NEDD8 is a small ubiquitin-like protein that is attached to cullins to regulate their ubiquitin ligase activity. The site considered here is the face of its β-sheet, with the adjoining loops and the C-terminal tail. The binder is a 126-residue nanobody, numbered sequentially along its chain rather than by an antibody scheme.

Target sequence: MLIKVKTLTGKEIEIDIEPTDKVDRIKERVEEKEGIPPQQQRLIFSGKQMNDDKTAADYKVQGGSVLHLVLALRGGDSILTPCV

Starting nanobody: QVQLQESGGGLVQAGGSLTLSCAVSGLTSGLFLIGWFRQAPGKEREFVAAIEVYFGEPYYTDSVKGRFTISRDNAKNTVFLQMNSLKPEDTAVYYCAAAKITEDMDWDRAGDYDYWGQGTQVTVSS

Predicted complex (target, then binder):
Amino acid sequence: MLIKVKTLTGKEIEIDIEPTDKVDRIKERVEEKEGIPPQQQRLIFSGKQMNDDKTAADYKVQGGSVLHLVLALRGGDSILTPCV
Amino acid sequence: QVQLQESGGGLVQAGGSLTLSCAVSGLTSGLFLIGWFRQAPGKEREFVAAIEVYFGEPYYTDSVKGRFTISRDNAKNTVFLQMNSLKPEDTAVYYCAAAKITEDMDWDRAGDYDYWGQGTQVTVSS
Repeated sequence: MLIKVKTLTGKEIEIDIEPTDKVDRIKERVEEKEGIPPQQQRLIFSGKQMNDDKTAADYKVQGGSVLHLVLALRGGDSILTPCV
Repeated sequence: QVQLQESGGGLVQAGGSLTLSCAVSGLTSGLFLIGWFRQAPGKEREFVAAIEVYFGEPYYTDSVKGRFTISRDNAKNTVFLQMNSLKPEDTAVYYCAAAKITEDMDWDRAGDYDYWGQGTQVTVSS
């Protein structure tokens, strides 16, 4: 199934995944297209940070779903200062 | 220290509109949801709407979809709840809340929100 990954800059990439694919596999697909190591990626879907060991189906990701990508910096889960 | 302060509550006639504001201060770095919950007398606190602050992605309970709009203003550190087509059933104390986004949270569960405002009364007369 085709899903979209959207970055804070507004860039959208499209990846083909299966419902049984783990989130870490999704991050590998993003690396193939964007060159961002999976360890630097945080994926957000439906207001939750996605866990690498769970599958797309566990989060009910469907064809046409939009995942949000936020980049992790060294030493924490904080990437950017929130606008609020 | 995270602080949330609601404003904009009041009395309004059914079919009317009202805008609630939540002034947010003290947020650290991280991924946050800012949400609105409401509690009518004798009822449990219930989810109304939430917004993810980086992407601006909104979430709504079904009973307010199409009537309420949650938004944010980056320059004012403020989240707004625009309430249109108000009904007497919308009468409640409205609370602003903040939660850090984690793998174990749900955006509609009050127990997952770490910081709460004092509340603002919204009364919708028939």

In the starting model, nanobody Leu31 and Phe55 cover a hydrophobic patch formed by target Leu8, Ile44, His68 and Val70. CDR3 runs along target Lys48 to Asn51, while parts of CDR1, CDR2 and the framework meet the tail. All structures and binding changes described here come from computational prediction, not laboratory measurement. Every mutation is in the nanobody, and each variant is built on and compared with the current lead, initially the starting design.

The variant p.Thr28Val + p.Ile34Met + p.Ile101Leu is expected to weaken the complex. In the lead, Thr28 and Ile34 of CDR1 only graze the target's tail, whereas Ile101 of CDR3 rests against target Lys48. The variant cannot be placed reliably, so its contacts are unknown. All three mutations are modest, and none can be singled out.

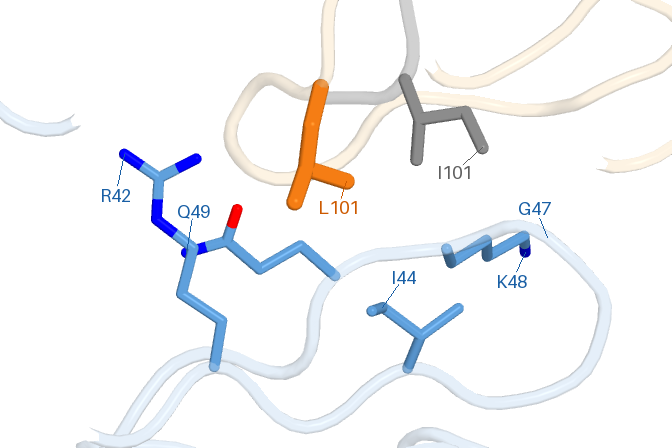
Close-up of p.Ile101Leu near target Ile44, Gly47 and Lys48, with the old side chain gray, the new one orange and target residues blue. Here and below, any dashes link polar atoms that lie close in one sampled model; a bond that most other predictions lack is treated as absent in the text.

In terms of predicted binding, p.Tyr59Leu + p.Glu103Thr is a step backward. Tyr59 of CDR2 lies against target Ser46 and Gly47 and hydrogen-bonds to the Gly47 backbone. Glu103 of CDR3 contacts target Gln49 and hydrogen-bonds to Asn51. No dependable pose emerges, possibly because leucine lacks the broad aromatic face and threonine the reach of the original residues.

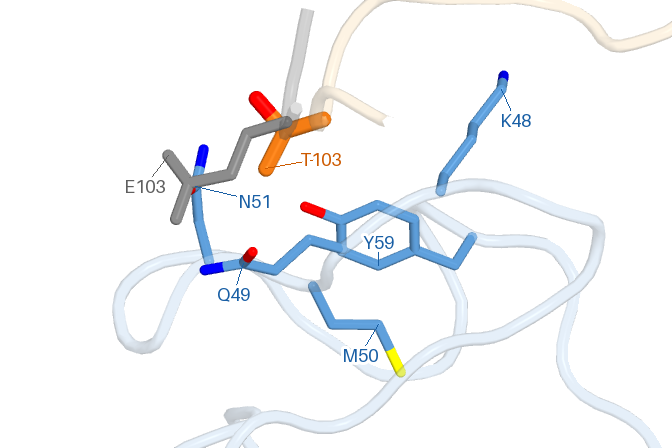
Close-up of p.Glu103Thr beside target Gln49, Met50 and Asn51.

The computed effect of p.Leu27Met + p.Tyr59Val on affinity is detrimental. Leu27 of CDR1 originally packs against Pro82 and Val84 in the target's tail, and the variant's placement is uncertain. Methionine preserves hydrophobic character, so the small valine at position 59 is the likelier, though unproven, cause.

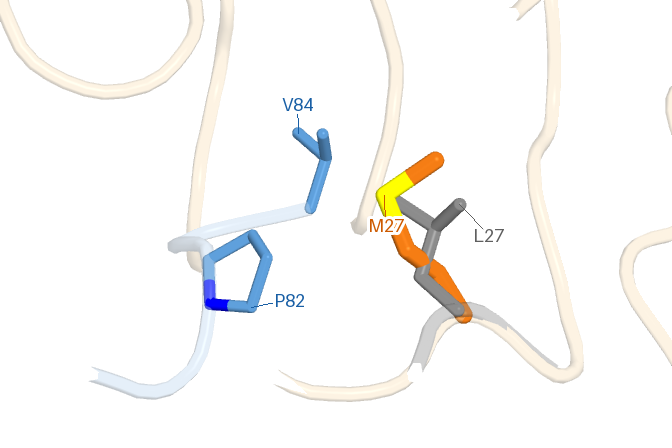
Close-up of p.Leu27Met near target Pro82 and Val84, superposed on the lead's pose.

Modelling of p.Gly30Asp + p.Glu103Ser + p.Met105Trp indicates that it hurts binding. In the lead, Gly30 brushes the target's tail and Met105 brushes target Gly47 and Lys48. The variant has no well-defined binding mode. Serine may be too short to replace Glu103 against target Asn51, but the added charge or bulk at the other positions could also matter.

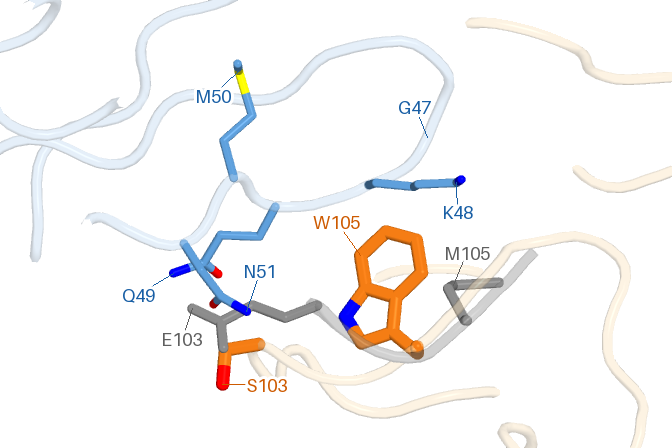
Close-up of p.Glu103Ser and p.Met105Trp along target Gly47 to Asn51.

Relative to the current lead, p.Tyr54Leu + p.Ile101Leu makes the predicted interaction weaker. Tyr54 of CDR2 spans target Leu8 and tail residues Leu80 to Pro82, and no credible complex is obtained with the replacements. The recurrence of p.Ile101Leu hints that the shape of isoleucine matters in addition to its hydrophobicity, although this mutation is not isolated.

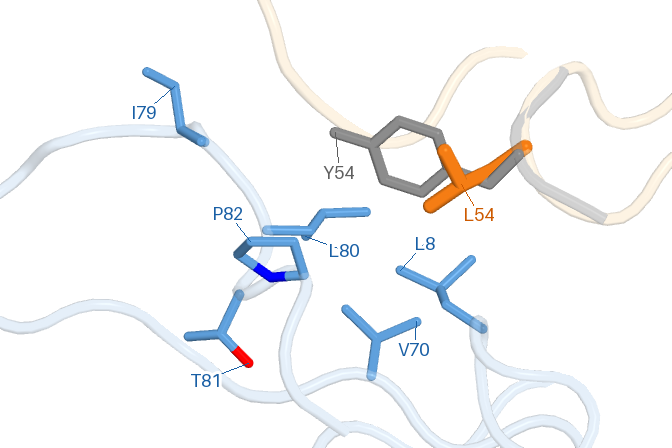
Close-up of p.Tyr54Leu among target Leu8, Val70, Leu80 and Pro82.

The variant p.Ser29Ala + p.Tyr54Arg + p.Ile101Gly is predicted to be a worse binder. Ser29 has only a glancing contact with the target's tail. Arginine brings a long, charged side chain to the largely nonpolar surroundings of Tyr54, and glycine removes the side chain that meets target Lys48. Either could account for the unresolved pose.

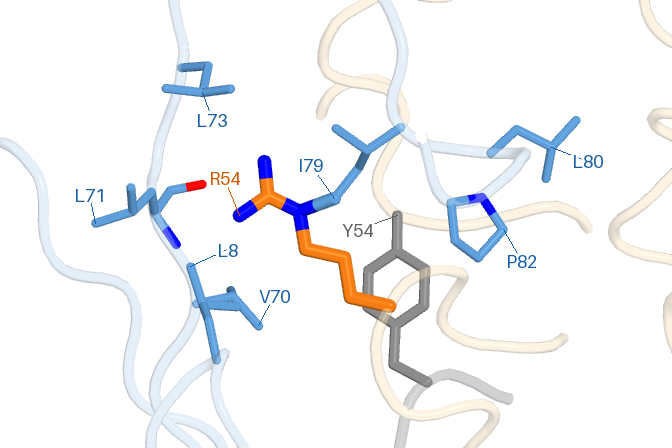
Close-up of p.Tyr54Arg near target Leu8, Val70, Leu73 and Leu80.

The pair p.Leu31Thr + p.Met105Phe is expected to weaken the complex. Leu31 of CDR1 sits on target Ile44 and Val70, at the center of the hydrophobic patch. The model settles on no trustworthy arrangement for the variant. A smaller, polar threonine would probably cover the patch poorly, though phenylalanine at the peripheral position 105 may contribute.

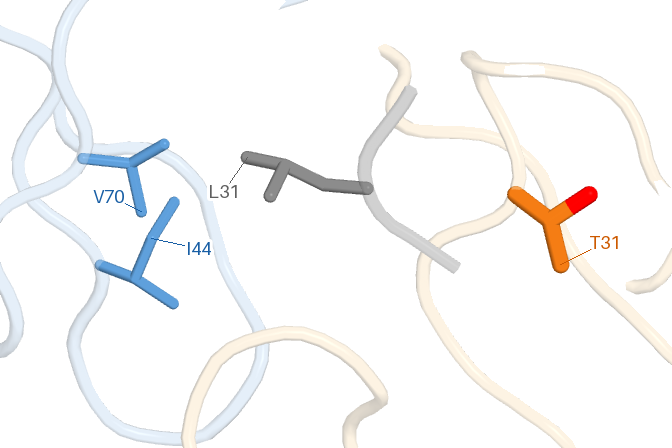
Close-up of p.Leu31Thr over target Ile44 and Val70, superposed on the lead's pose.

For predicted binding, p.Tyr54Asp + p.Thr102Asn is an improvement, and it becomes the current lead. Asp54 gives up the tyrosine's packing against the target's tail and only grazes Leu8. Nanobody Phe32 and Asn74 also lose their tail contacts. Asn102 retains the main-chain hydrogen bond to target Gln49, which needs no particular side chain.

Elsewhere, nanobody Glu52 gains hydrogen bonds to target His68 and the Gly47 backbone, and the Met105 backbone gains one to target Lys48. The nanobody appears to trade tail packing for closer engagement of the folded domain, although the two mutations cannot be credited separately.

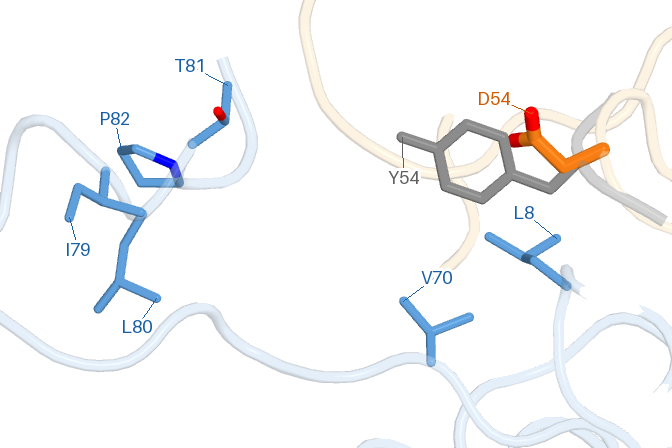
Close-up of p.Tyr54Asp near target Leu8, Val70 and Leu80 to Pro82.

The predicted effect of p.Glu52Leu + p.Ile101Gly on affinity is strongly detrimental. Leucine cannot form the side-chain hydrogen bonds of Glu52. Glycine deletes the Ile101 side chain, which in this lead packs against target Ile44, Gly47 and Lys48. The variant cannot be positioned with confidence, plausibly because both mutations remove contacts around target Gly47.

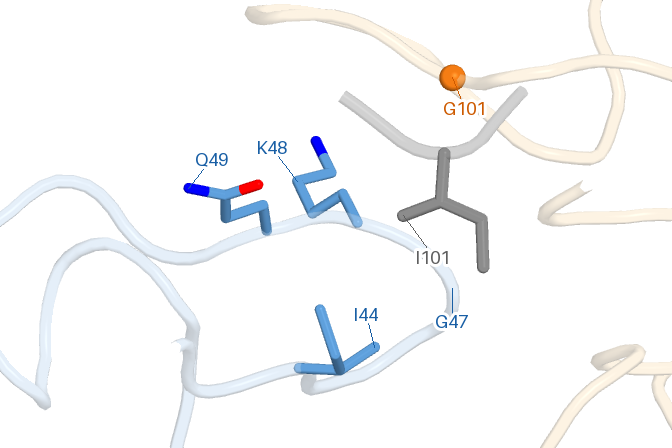
Close-up of p.Ile101Gly near target Ile44, Gly47, Lys48 and Gln49, superposed on the lead's pose.

When modelled, p.Glu52Asn + p.Lys100Ser hurts binding. The shorter, neutral Asn52 makes no persistent contact, whereas glutamate reaches target Gly47 and His68. Position 100 has no stable target contact as either lysine or serine. The pose shifts and nanobody Phe55 leaves target Thr7, so the cost may lie in altered seating as much as in lost hydrogen bonds.

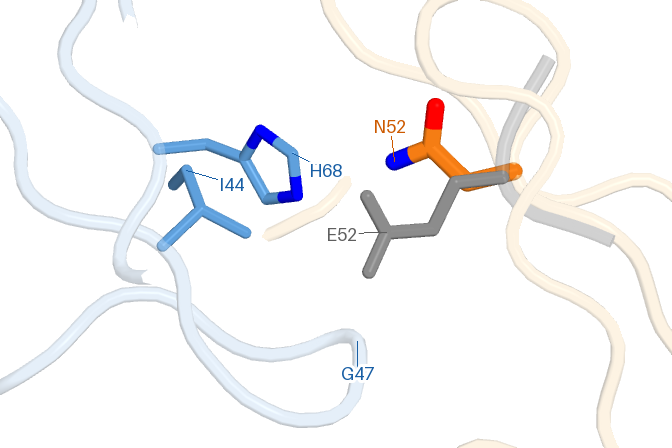
Close-up of p.Glu52Asn near target Ile44, Gly47 and His68.

Compared with the current lead, p.Leu31Tyr + p.Glu103Asp makes the computed interaction weaker. Tyr31 keeps the contact with target Val70 but loses Ile44. Asp103 still hydrogen-bonds to target Asn51 and touches Gln49, but no longer packs against Asn51. The nanobody shifts, and its Glu52 loses the bond to target Gly47. Leucine and glutamate thus seem to fit these sites better than a bulky ring and a shorter acid.

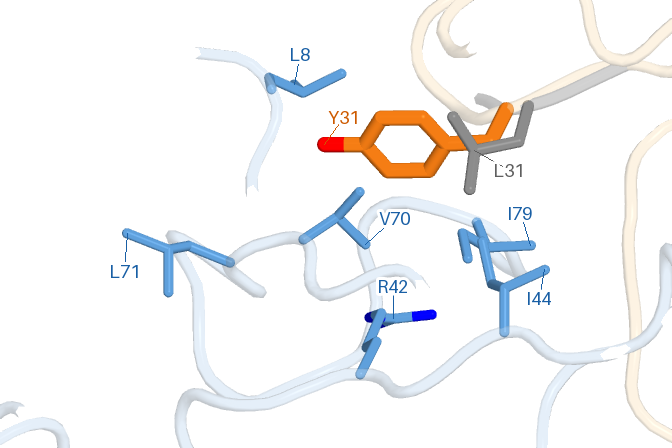
Close-up of p.Leu31Tyr near target Leu8, Ile44 and Val70.

The variant p.Leu31Lys + p.Tyr59Asn + p.Ile101Glu is predicted to be a far worse binder. It places charges at two positions that cover target Ile44 and removes the ring lying on target Ser46 and Gly47. No reliable complex results, consistent with the cost of burying charged groups against a nonpolar surface.

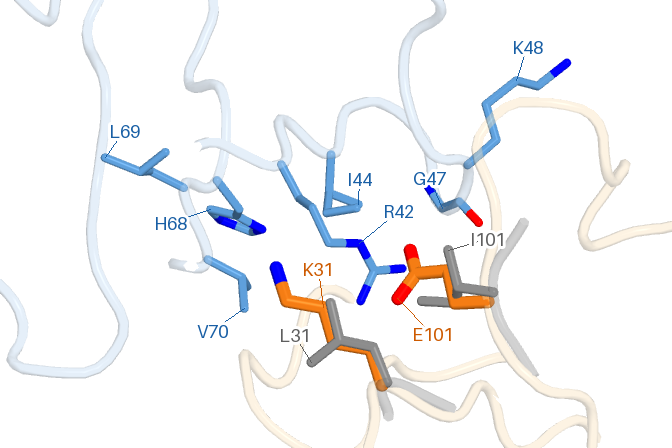
Close-up of p.Ile101Glu and p.Leu31Lys near target Ile44, Lys48 and Val70, superposed on the lead's pose.

The combination p.Asp54Val + p.Glu57Asp + p.Lys100Ser is expected to weaken the complex greatly. In the lead, Asp54 skims target Leu8, Glu57 of CDR2 rests on target His68, and Lys100 makes no lasting contact. The variant's pose is undetermined. A shorter Asp57 may fall short of the histidine, but these few contacts do not explain so large a loss.

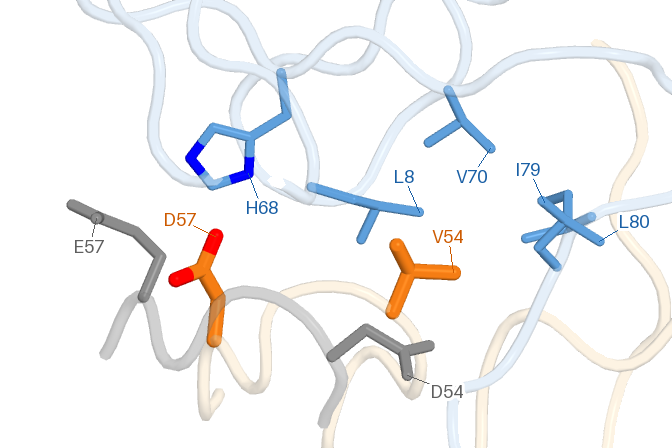
Close-up of p.Asp54Val and p.Glu57Asp near target Leu8, His68 and Val70.

In terms of predicted binding, p.Tyr59Trp + p.Trp107Tyr is a large improvement, and it becomes the current lead. Trp59 still lies against target Ser46 and Gly47, without the tyrosine's hydrogen bond. Tyr107 of CDR3 grazes only Ser46, where tryptophan grazes both residues. Nanobody Glu52 also loses its bonds to target Gly47 and His68, which are therefore not essential in this setting.

The contacts do not account for the gain. One possibility is that a broad ring suits the exposed backbone of this glycine-containing turn, which would also fit the results with leucine, valine and asparagine at position 59.

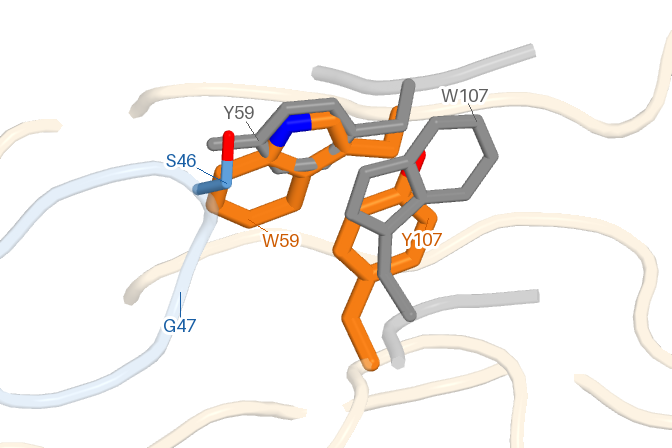
Close-up of p.Tyr59Trp and p.Trp107Tyr beside target Ser46 and Gly47.

The modelled effect of p.Asp54Leu + p.Ile101Lys on affinity is strongly detrimental. Leucine might seem a natural neighbor for target Leu8, which Asp54 only skims, but the variant yields no convincing pose. Lysine at position 101 would put a positive charge beside target Lys48 and the nonpolar Ile44, and this may outweigh any effect at position 54.

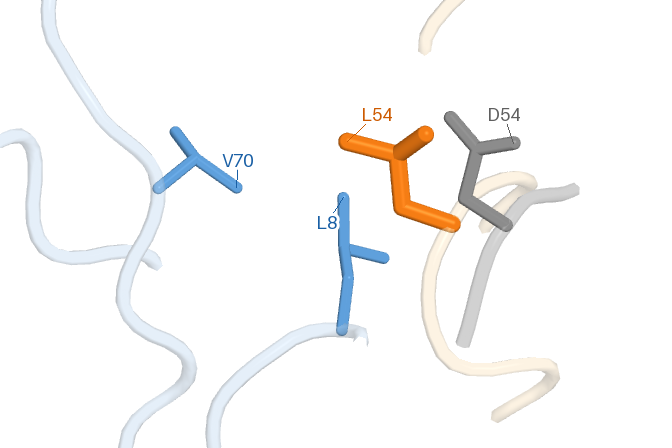
Close-up of p.Asp54Leu near target Leu8 and Val70, superposed on the lead's pose.

Evaluation of p.Phe55Tyr + p.Ile101Asn predicts that it hurts binding severely. Phe55 of CDR2 nestles among target Thr7, Leu8, His68 and Val70, where an added hydroxyl may be hard to accommodate. Asparagine approaches isoleucine in size but is polar, a poor match for target Ile44. With no secure placement for the variant, the two effects cannot be separated.

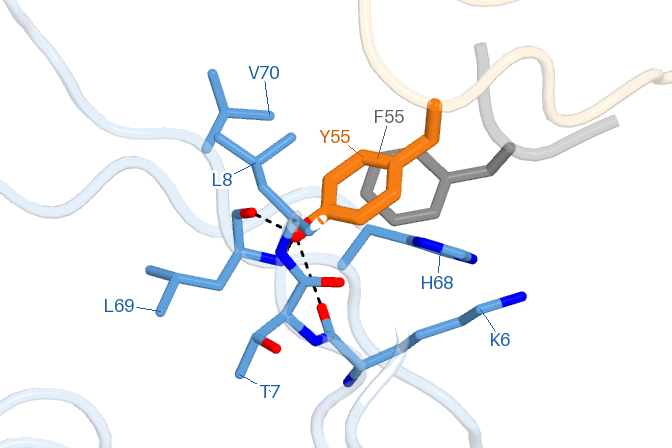
Close-up of p.Phe55Tyr among target Thr7, Leu8, His68 and Val70.

Relative to the current lead, p.Phe32Tyr + p.Leu33Asn + p.Ala99Gly makes the predicted interaction stronger, and all three mutations are retained. Leu33 of CDR1 only brushes target Gly47, whereas Asn33 hydrogen-bonds to its backbone. Positions 32 and 99 have no stable target contact before or after, and the bond between the Met105 backbone and target Lys48 is lost. The new amide bond to the turn is the most direct explanation, though indirect effects on loop shape remain possible.

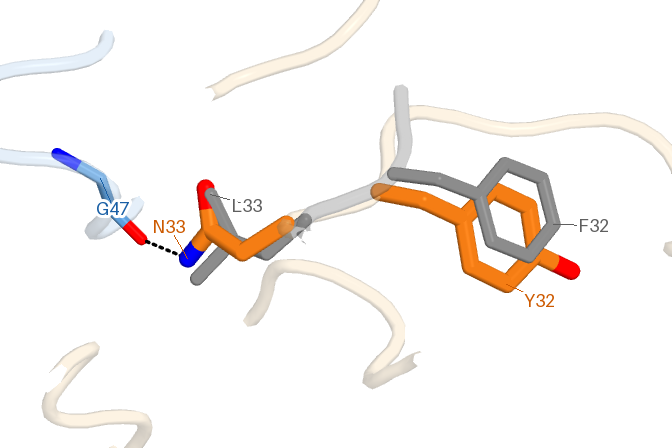
Close-up of p.Leu33Asn and p.Phe32Tyr near target Gly47.

This variant is the best design overall, with a confidently modelled interface and far better predicted binding than the start. It carries p.Phe32Tyr + p.Leu33Asn + p.Tyr54Asp + p.Tyr59Trp + p.Ala99Gly + p.Thr102Asn + p.Trp107Tyr.

Final nanobody: QVQLQESGGGLVQAGGSLTLSCAVSGLTSGLYNIGWFRQAPGKEREFVAAIEVDFGEPWYTDSVKGRFTISRDNAKNTVFLQMNSLKPEDTAVYYCAAGKINEDMDYDRAGDYDYWGQGTQVTVSS

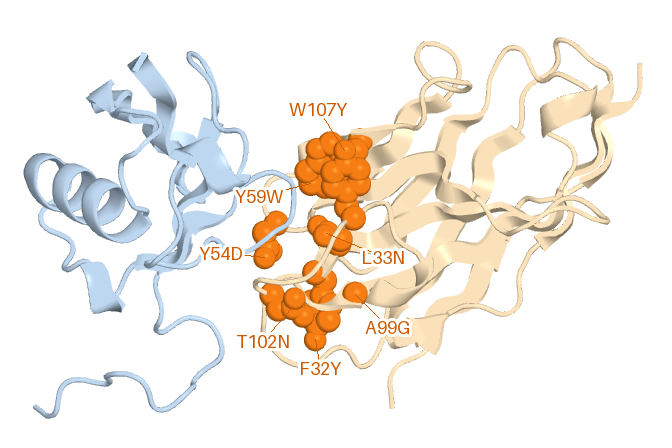
The whole final complex, with the target pale blue, the nanobody pale orange and side chains that differ from the start as orange spheres.

The predictions favor a binder that covers the target's Leu8, Ile44, His68 and Val70 patch with well-fitted nonpolar side chains: leucine at nanobody position 31, phenylalanine at 55 and isoleucine at 101. At the patch's edge, nanobody Asp54 meets target Leu8 and Glu57 meets His68. The target's Ser46–Gly47 turn appears to suit a large aromatic residue at position 59 and a hydrogen-bonding amide at 33, with nanobody Tyr107 alongside. CDR3 completes the interface with a main-chain bond from position 102 to target Gln49, a hydrogen bond from Glu103 to target Asn51, and a salt bridge from Asp106 to target Lys48. Packing against the target's tail appears dispensable.

The predictions disfavor polar, charged or bulky residues at position 31, nonaromatic residues at 59 and shorter side chains at 103. Every variant that replaces Ile101, even with leucine, loses a reliable pose. Because all mutations are tested in combination, these preferences are inferences from recurring patterns.